# Nanobody design against the N-acetyltransferase GCN5

The nanobody covered a patch of GCN5, an N-acetyltransferase from Enterobacteriaceae, where a β-strand lay beside a helix. The strand offered backbone hydrogen bonds, and the surface around it mixed hydrophobic and charged side chains.

Target sequence: MAKRASDPTQFAVCLKETDTLIGHLFADNSNEPDNNTWSVGWHFNQRFEHQGYASESVAALFDYLFKVKGARRLYAWVEDYNYSSQKLCERLLMRREGCFKEFVSFENEEGKARYDDTYIYALLHKEWTK

Starting nanobody: DVQLVESGGGLVQPGGSLRLSCAASGFPIEDYDVGWFRQAPGKEREFIGAIIGGSIFKYYEVSEKGRFTISRDNSKNTLYLQMNSLRPEDTAVYYCAADDDGIFSDDPDYWGQGTLVTVSS

Folding the sequences together gives this model.
Amino acid sequence: MAKRASDPTQFAVCLKETDTLIGHLFADNSNEPDNNTWSVGWHFNQRFEHQGYASESVAALFDYLFKVKGARRLYAWVEDYNYSSQKLCERLLMRREGCFKEFVSFENEEGKARYDDTYIYALLHKEWTK
Amino acid sequence: DVQLVESGGGLVQPGGSLRLSCAASGFPIEDYDVGWFRQAPGKEREFIGAIIGGSIFKYYEVSEKGRFTISRDNSKNTLYLQMNSLRPEDTAVYYCAADDDGIFSDDPDYWGQGTLVTVSS
């Protein structure tokens, strides 16, 4: 039983008036060598894209992690084809720290492999409160 | 003076439902971030869900979404937590909280005294 007792966290983001689910936020520090480093992620329903919802919701997650959970460093894995998440990271002032070349693989319907790059974006607490 | 008063706690059987209320006074609840937390014996206080004052969003810890629904009635200045399909693990003191500039920033400014929910046969 190797998992830490500290709080891997998943939030549902809903519209206030209708309780309609628009997406999820993810945060996890359970496999990090340091309690104050968190992996973050998100998924938003395509139906609600381009309305500023992702930016507001992810910023709320960052505020929570930095100010309530005591996070020092947040980081996200973002695929090279995921342009909307790359732009979101940039709007949130995250720094692209790396590119892992051909880090992931897929097989298409014809059994052929495709390999894609993965970026690492990161943000320090001191960069957020500036 | 700002005051939050929870009510509606009690003893309920597993699988049952309970609706908690948090009556706010001294401020308009619609202008504040408001939310629910709980603390089981011997455990840290944990977040359940919140409504952010100026936002069109509410947020849930995902393990609670689907069983718990948070809502508010601005005309009654009251926040609610509807809890369904209750389990023994839900036994805790339930607190409401409010903060005028972010329930997620520092400790919320205001807490209720809590209401005990016990789920057992």

All structures and outcomes here were computed, and none was tested experimentally. Residues are numbered sequentially along each chain, without an antibody numbering scheme.

At the start, binder I56, K58, Y60 and V62 paired backbone to backbone with target K16, C14, A12 and Q10, respectively. Binder K58, Y60 and K65 converged on target D19, while binder F57, Y59 and F104 reached the helix. Each round mutated the best design so far, called the template.

## Round 1: I56→P

With I56→P in CDR2, the binder's affinity was expected to fall. The isoleucine had rested against target L15 and Y53 while its backbone bonded to K16. The proline variant could not be placed reliably on the target, so no contacts were available to explain the loss. The starting design remained the template.

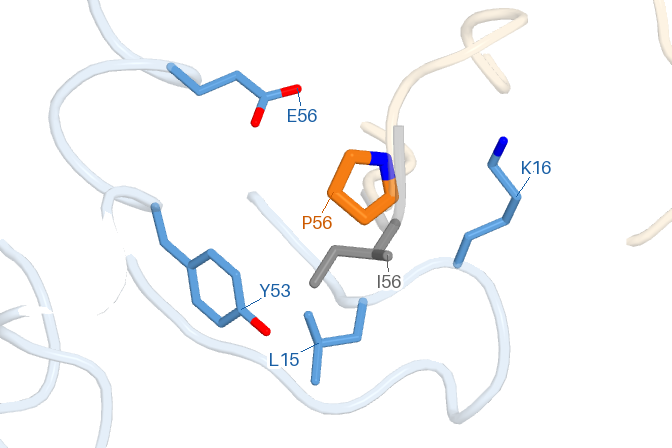
Binder I56→P near target L15, K16, Y53 and E56, with the old side chain in gray, the new one in orange and target residues in blue. Throughout, dashed lines are the polar contacts of just the one model drawn; the discussion ignores those that don't recur across predictions.

## Round 2: D106→E

According to the structural model, D106→E in CDR3 left binding about the same. The aspartate had only grazed target K67, whereas the longer glutamate lay against target V68. Binder V62 gained contact with target A12, and binder Y59 lost target L25. These exchanges apparently added little, and the mutation was not kept.

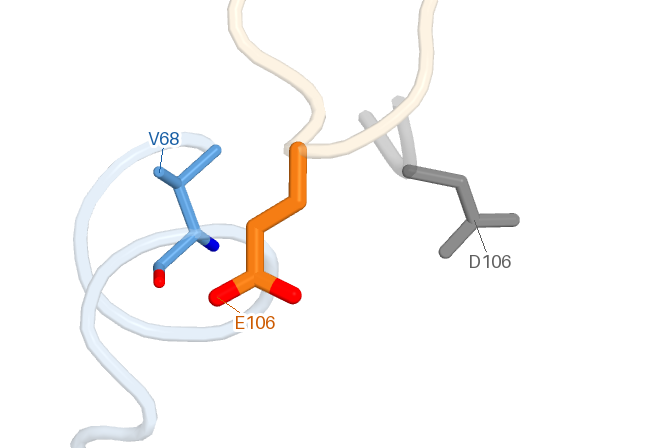
Binder D106→E beside target V68, with the old binder laid onto the new pose.

## Round 3: I56→G

Introducing I56→G into the binder decreased its predicted affinity. Glycine removed the side chain that had met target L15 and Y53, and probably loosened the backbone bonded to K16. Either could have mattered, but no dependable complex emerged to show it. The template stood.

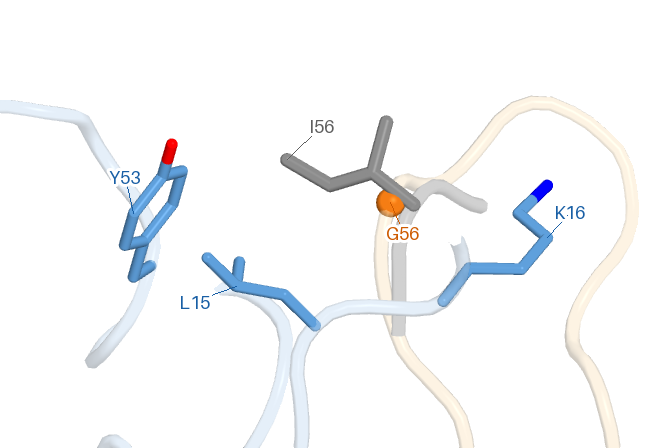
Binder I56→G with target L15, K16 and Y53.

## Round 4: F57→G

Were the binder to carry F57→G in CDR2, its computed affinity would fall. The phenylalanine had bridged target V13, L15 and I22 in the strands and Y53 and E56 on the helix. The variant found no convincing binding position, plausibly because glycine left this largely hydrophobic space empty, and it was set aside.

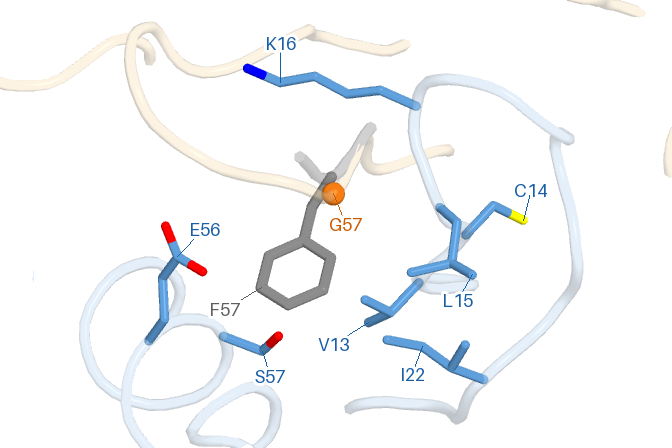
Binder F57→G among target residues including V13, L15, I22 and E56.

## Round 5: K58→W

In the model, K58→W in CDR2 decreased binding. Besides pairing with the strand, the lysine had lain along target C14 and K16 and formed a salt bridge with D19. Tryptophan gave no trustworthy pose, suggesting that a bulky, neutral ring could not stand in for a flexible, positive side chain. The lysine stayed.

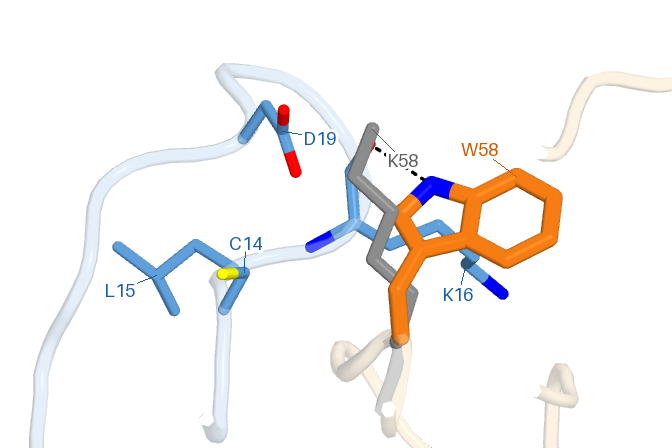
Binder K58→W with target C14, L15, K16 and D19.

## Round 6: S105→L

Introducing S105→L into CDR3 left predicted affinity essentially unchanged. The serine had brushed target K67 and V68, and the leucine made no lasting contact, although neighbouring binder D106 settled against target V68. The added hydrophobic surface seemed to find no partner, and it was not carried forward.

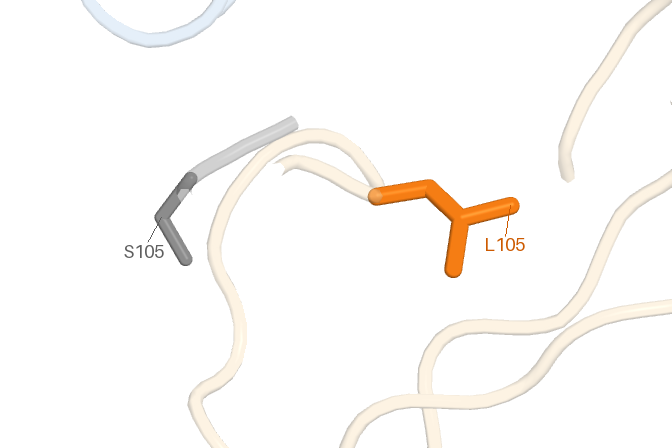
Binder S105→L, with the old binder laid onto the new pose and no target residue close enough to draw.

## Round 7: S55→D

A binder carrying S55→D in CDR2 was predicted to lose affinity. The serine had made a backbone hydrogen bond to target K16 and another hydrogen bond to target E56. Aspartate would put a negative charge beside that glutamate, so repulsion was a likely cause, though the variant's placement was too uncertain to confirm it. The template kept its serine.

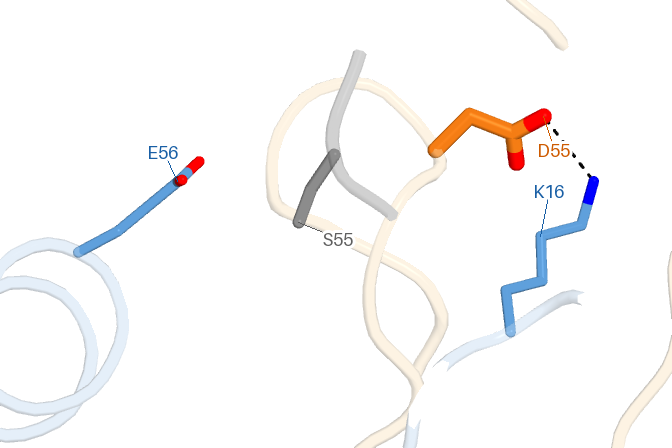
Binder S55→D with target K16 and E56.

## Round 8: I52→S

According to the model, I52→S in CDR2 increased binding. The isoleucine had scarcely reached target K16, whereas the serine engaged it through a backbone hydrogen bond. In CDR3, binder F104 gained contact with target A60, and binder D106 with target V68. The smaller residue may have let the loop sit closer to the target. This variant became the template.

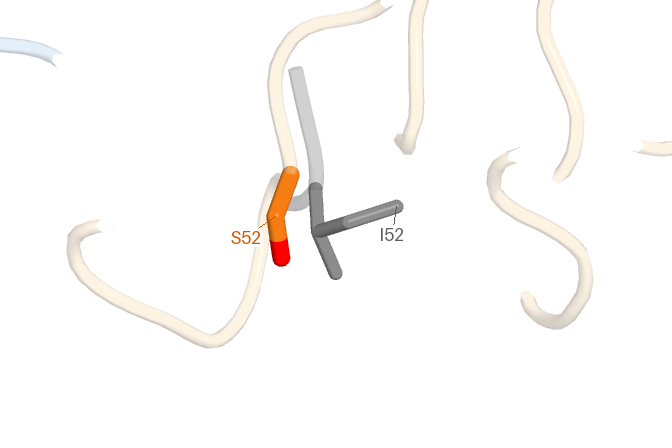
Binder I52→S, with no target residue near enough to be drawn.

## Round 9: Y59→R

Introducing Y59→R into CDR2 sharply decreased predicted affinity. The tyrosine had sat between target V13 on the strand and target S57 on the helix. Arginine yielded no reliable complex, perhaps because it traded an aromatic ring for a charge that is costly to bury. It was discarded.

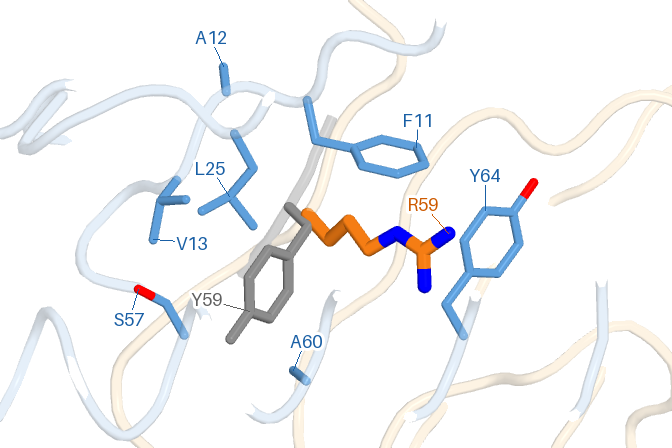
Binder Y59→R laid onto the earlier design's pose, near target residues including V13, L25, S57 and A60.

## Round 10: I51→L, I56→F and F104→Y

With I51→L, I56→F and F104→Y together, affinity was expected to fall steeply. Binder I51 had contacted target K16, binder I56 had met target L15 and Y53, and binder F104 had nestled among target F11, A60 and Y64. The variant could not be positioned with confidence. Crowding in CDR2 or a hydroxyl in a hydrophobic site might have been responsible, but no single mutation could be blamed. None was kept.

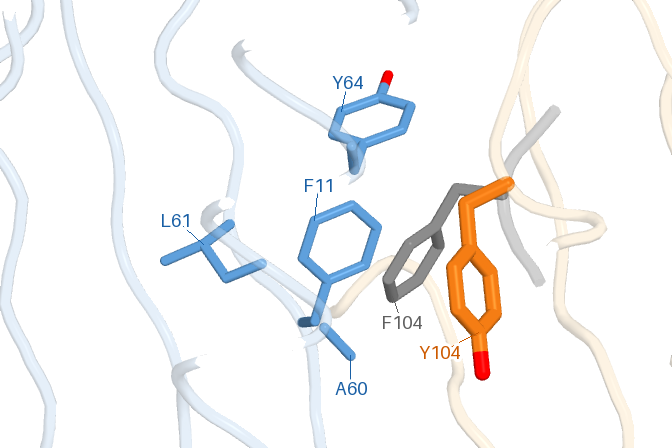
Binder F104→Y with target F11, A60, L61 and Y64.

## Round 11: I56→P

The model indicated that I56→P, now made on the template containing S52, increased binding. Proline gave up the isoleucine's contact with target L15 but kept Y53 and the backbone bond to K16, presumably through its carbonyl, since proline has no amide hydrogen. Binder F57 also gained contact with target S57.

The same mutation had lowered predicted affinity in round 1, and the two backgrounds differed only by I52→S. That serine may have allowed a loop shape which the rigid proline could then stabilize. P56 joined the template.

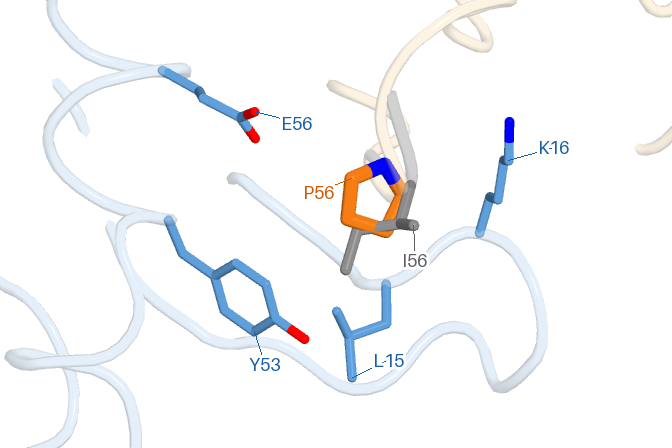
Binder I56→P with target L15, K16, Y53 and E56.

## Round 12: F57→Q

Introducing F57→Q greatly decreased computed affinity. Glutamine still touched target V13 and Y53, and it hydrogen-bonded to the Y53 backbone and to target S57. However, the ring's contacts with target L15, I22 and E56 disappeared, and binder V62 lost target F11. The new hydrogen bonds apparently could not repay the cost of moving a polar amide out of water into this site. The template was unchanged.

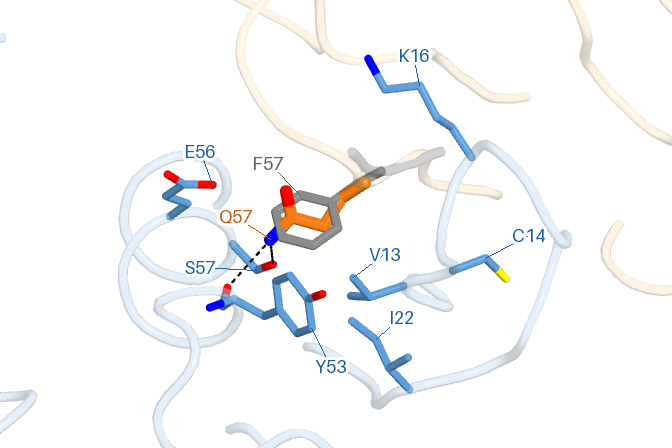
Binder F57→Q among target residues including V13, I22, Y53 and S57.

## Round 13: K58→F

Were the binder to carry K58→F, its predicted affinity would drop sharply. Phenylalanine could not replace the lysine's salt bridge to target D19, and no credible bound arrangement emerged. Together with the tryptophan result, this suggested a need for positive charge, though poor tolerance of rings would fit as well. K58 was retained.

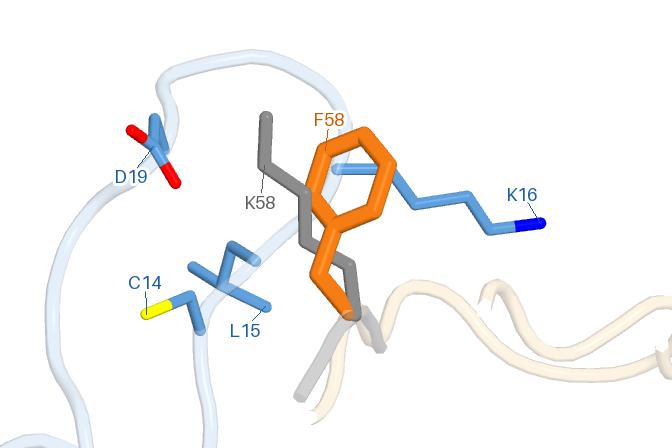
Binder K58→F with target C14, L15, K16 and D19.

## Round 14: F57→L

According to the structural model, F57→L greatly increased binding. Leucine kept the contacts with target V13, Y53 and E56 while giving up L15, I22 and S57. Binder S55 regained its hydrogen bond to target E56, binder K58 reached target L15, and binder Y59 lost target L25. Given the glycine and glutamine results, the site seemed to need a hydrophobic side chain, and one smaller than phenylalanine may have let its neighbours sit better. L57 entered the template.

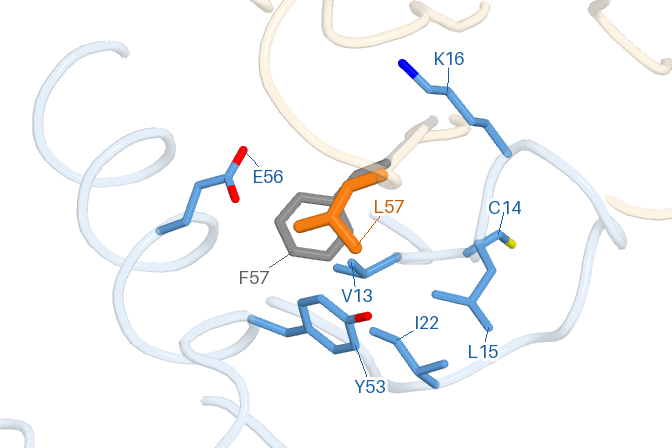
Binder F57→L among target residues including V13, L15, Y53 and E56.

## Round 15: G53→A, D99→I and G102→I

Introducing G53→A in CDR2 with D99→I and G102→I in CDR3 increased predicted affinity. Binder position 53 only skimmed target K16 before and after, and position 99 made no persistent contact in either form. Binder G102 had also lacked a steady partner, but I102 lay against D63, Y64, K67 and V68 on the target helix. Binder F104 additionally reached target L25 and L61. Broader coverage of the helix was a plausible explanation, although no mutation was tried alone. All three were kept.

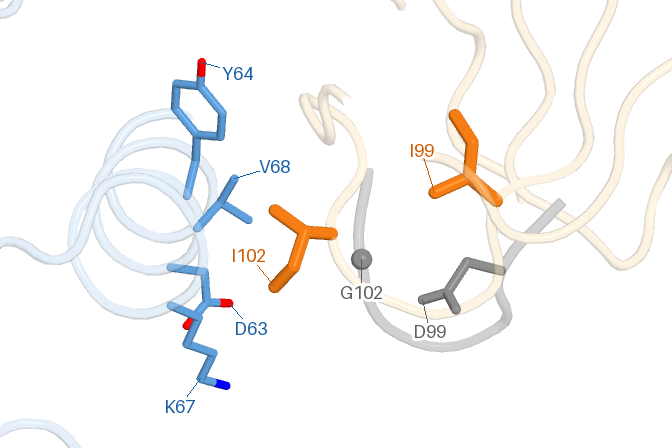
Binder G102→I and D99→I with target D63, Y64, K67 and V68.

## The final design

The best design combined I52→S, G53→A, I56→P, F57→L, D99→I and G102→I. It was predicted to bind far better than the starting nanobody, with a confidently modelled interface.

Final sequence: DVQLVESGGGLVQPGGSLRLSCAASGFPIEDYDVGWFRQAPGKEREFIGAISAGSPLKYYEVSEKGRFTISRDNSKNTLYLQMNSLRPEDTAVYYCAAIDDIIFSDDPDYWGQGTLVTVSS

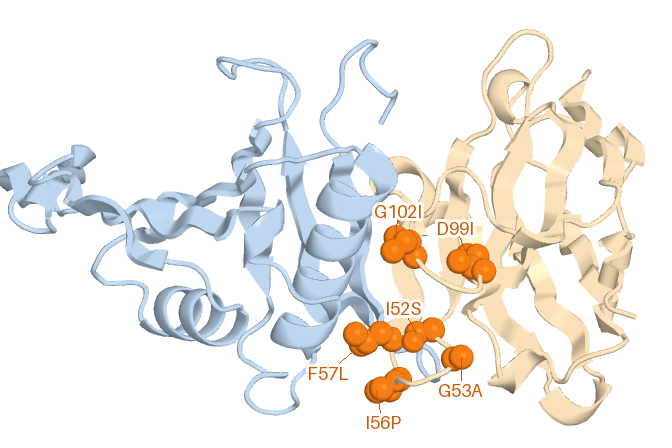
The final complex, with the target in pale blue, the binder in pale orange and side chains that differ from the start as orange spheres.

## What this target wants from a binder

The predictions favored a binder whose positions 56, 58, 60 and 62 paired with the target strand, with binder K58, Y60 and K65 gathered around target D19. Near target K16 and E56, they favored serines at binder positions 52 and 55. Proline at binder position 56 helped only with S52 present, so a rejected mutation can deserve another try after its surroundings change.

Between strand and helix, the preferred binder residues were a compact hydrophobic leucine at 57 and tyrosine at 59. Hydrophobic I102 and F104 covered the helix, though their separate contributions were not established. The mutations at binder positions 105 and 106 made little difference.

The predictions argued against glycine at binder positions 56 or 57, a polar amide at 57, aromatic rings at 58, a negative charge at 55 and arginine at 59.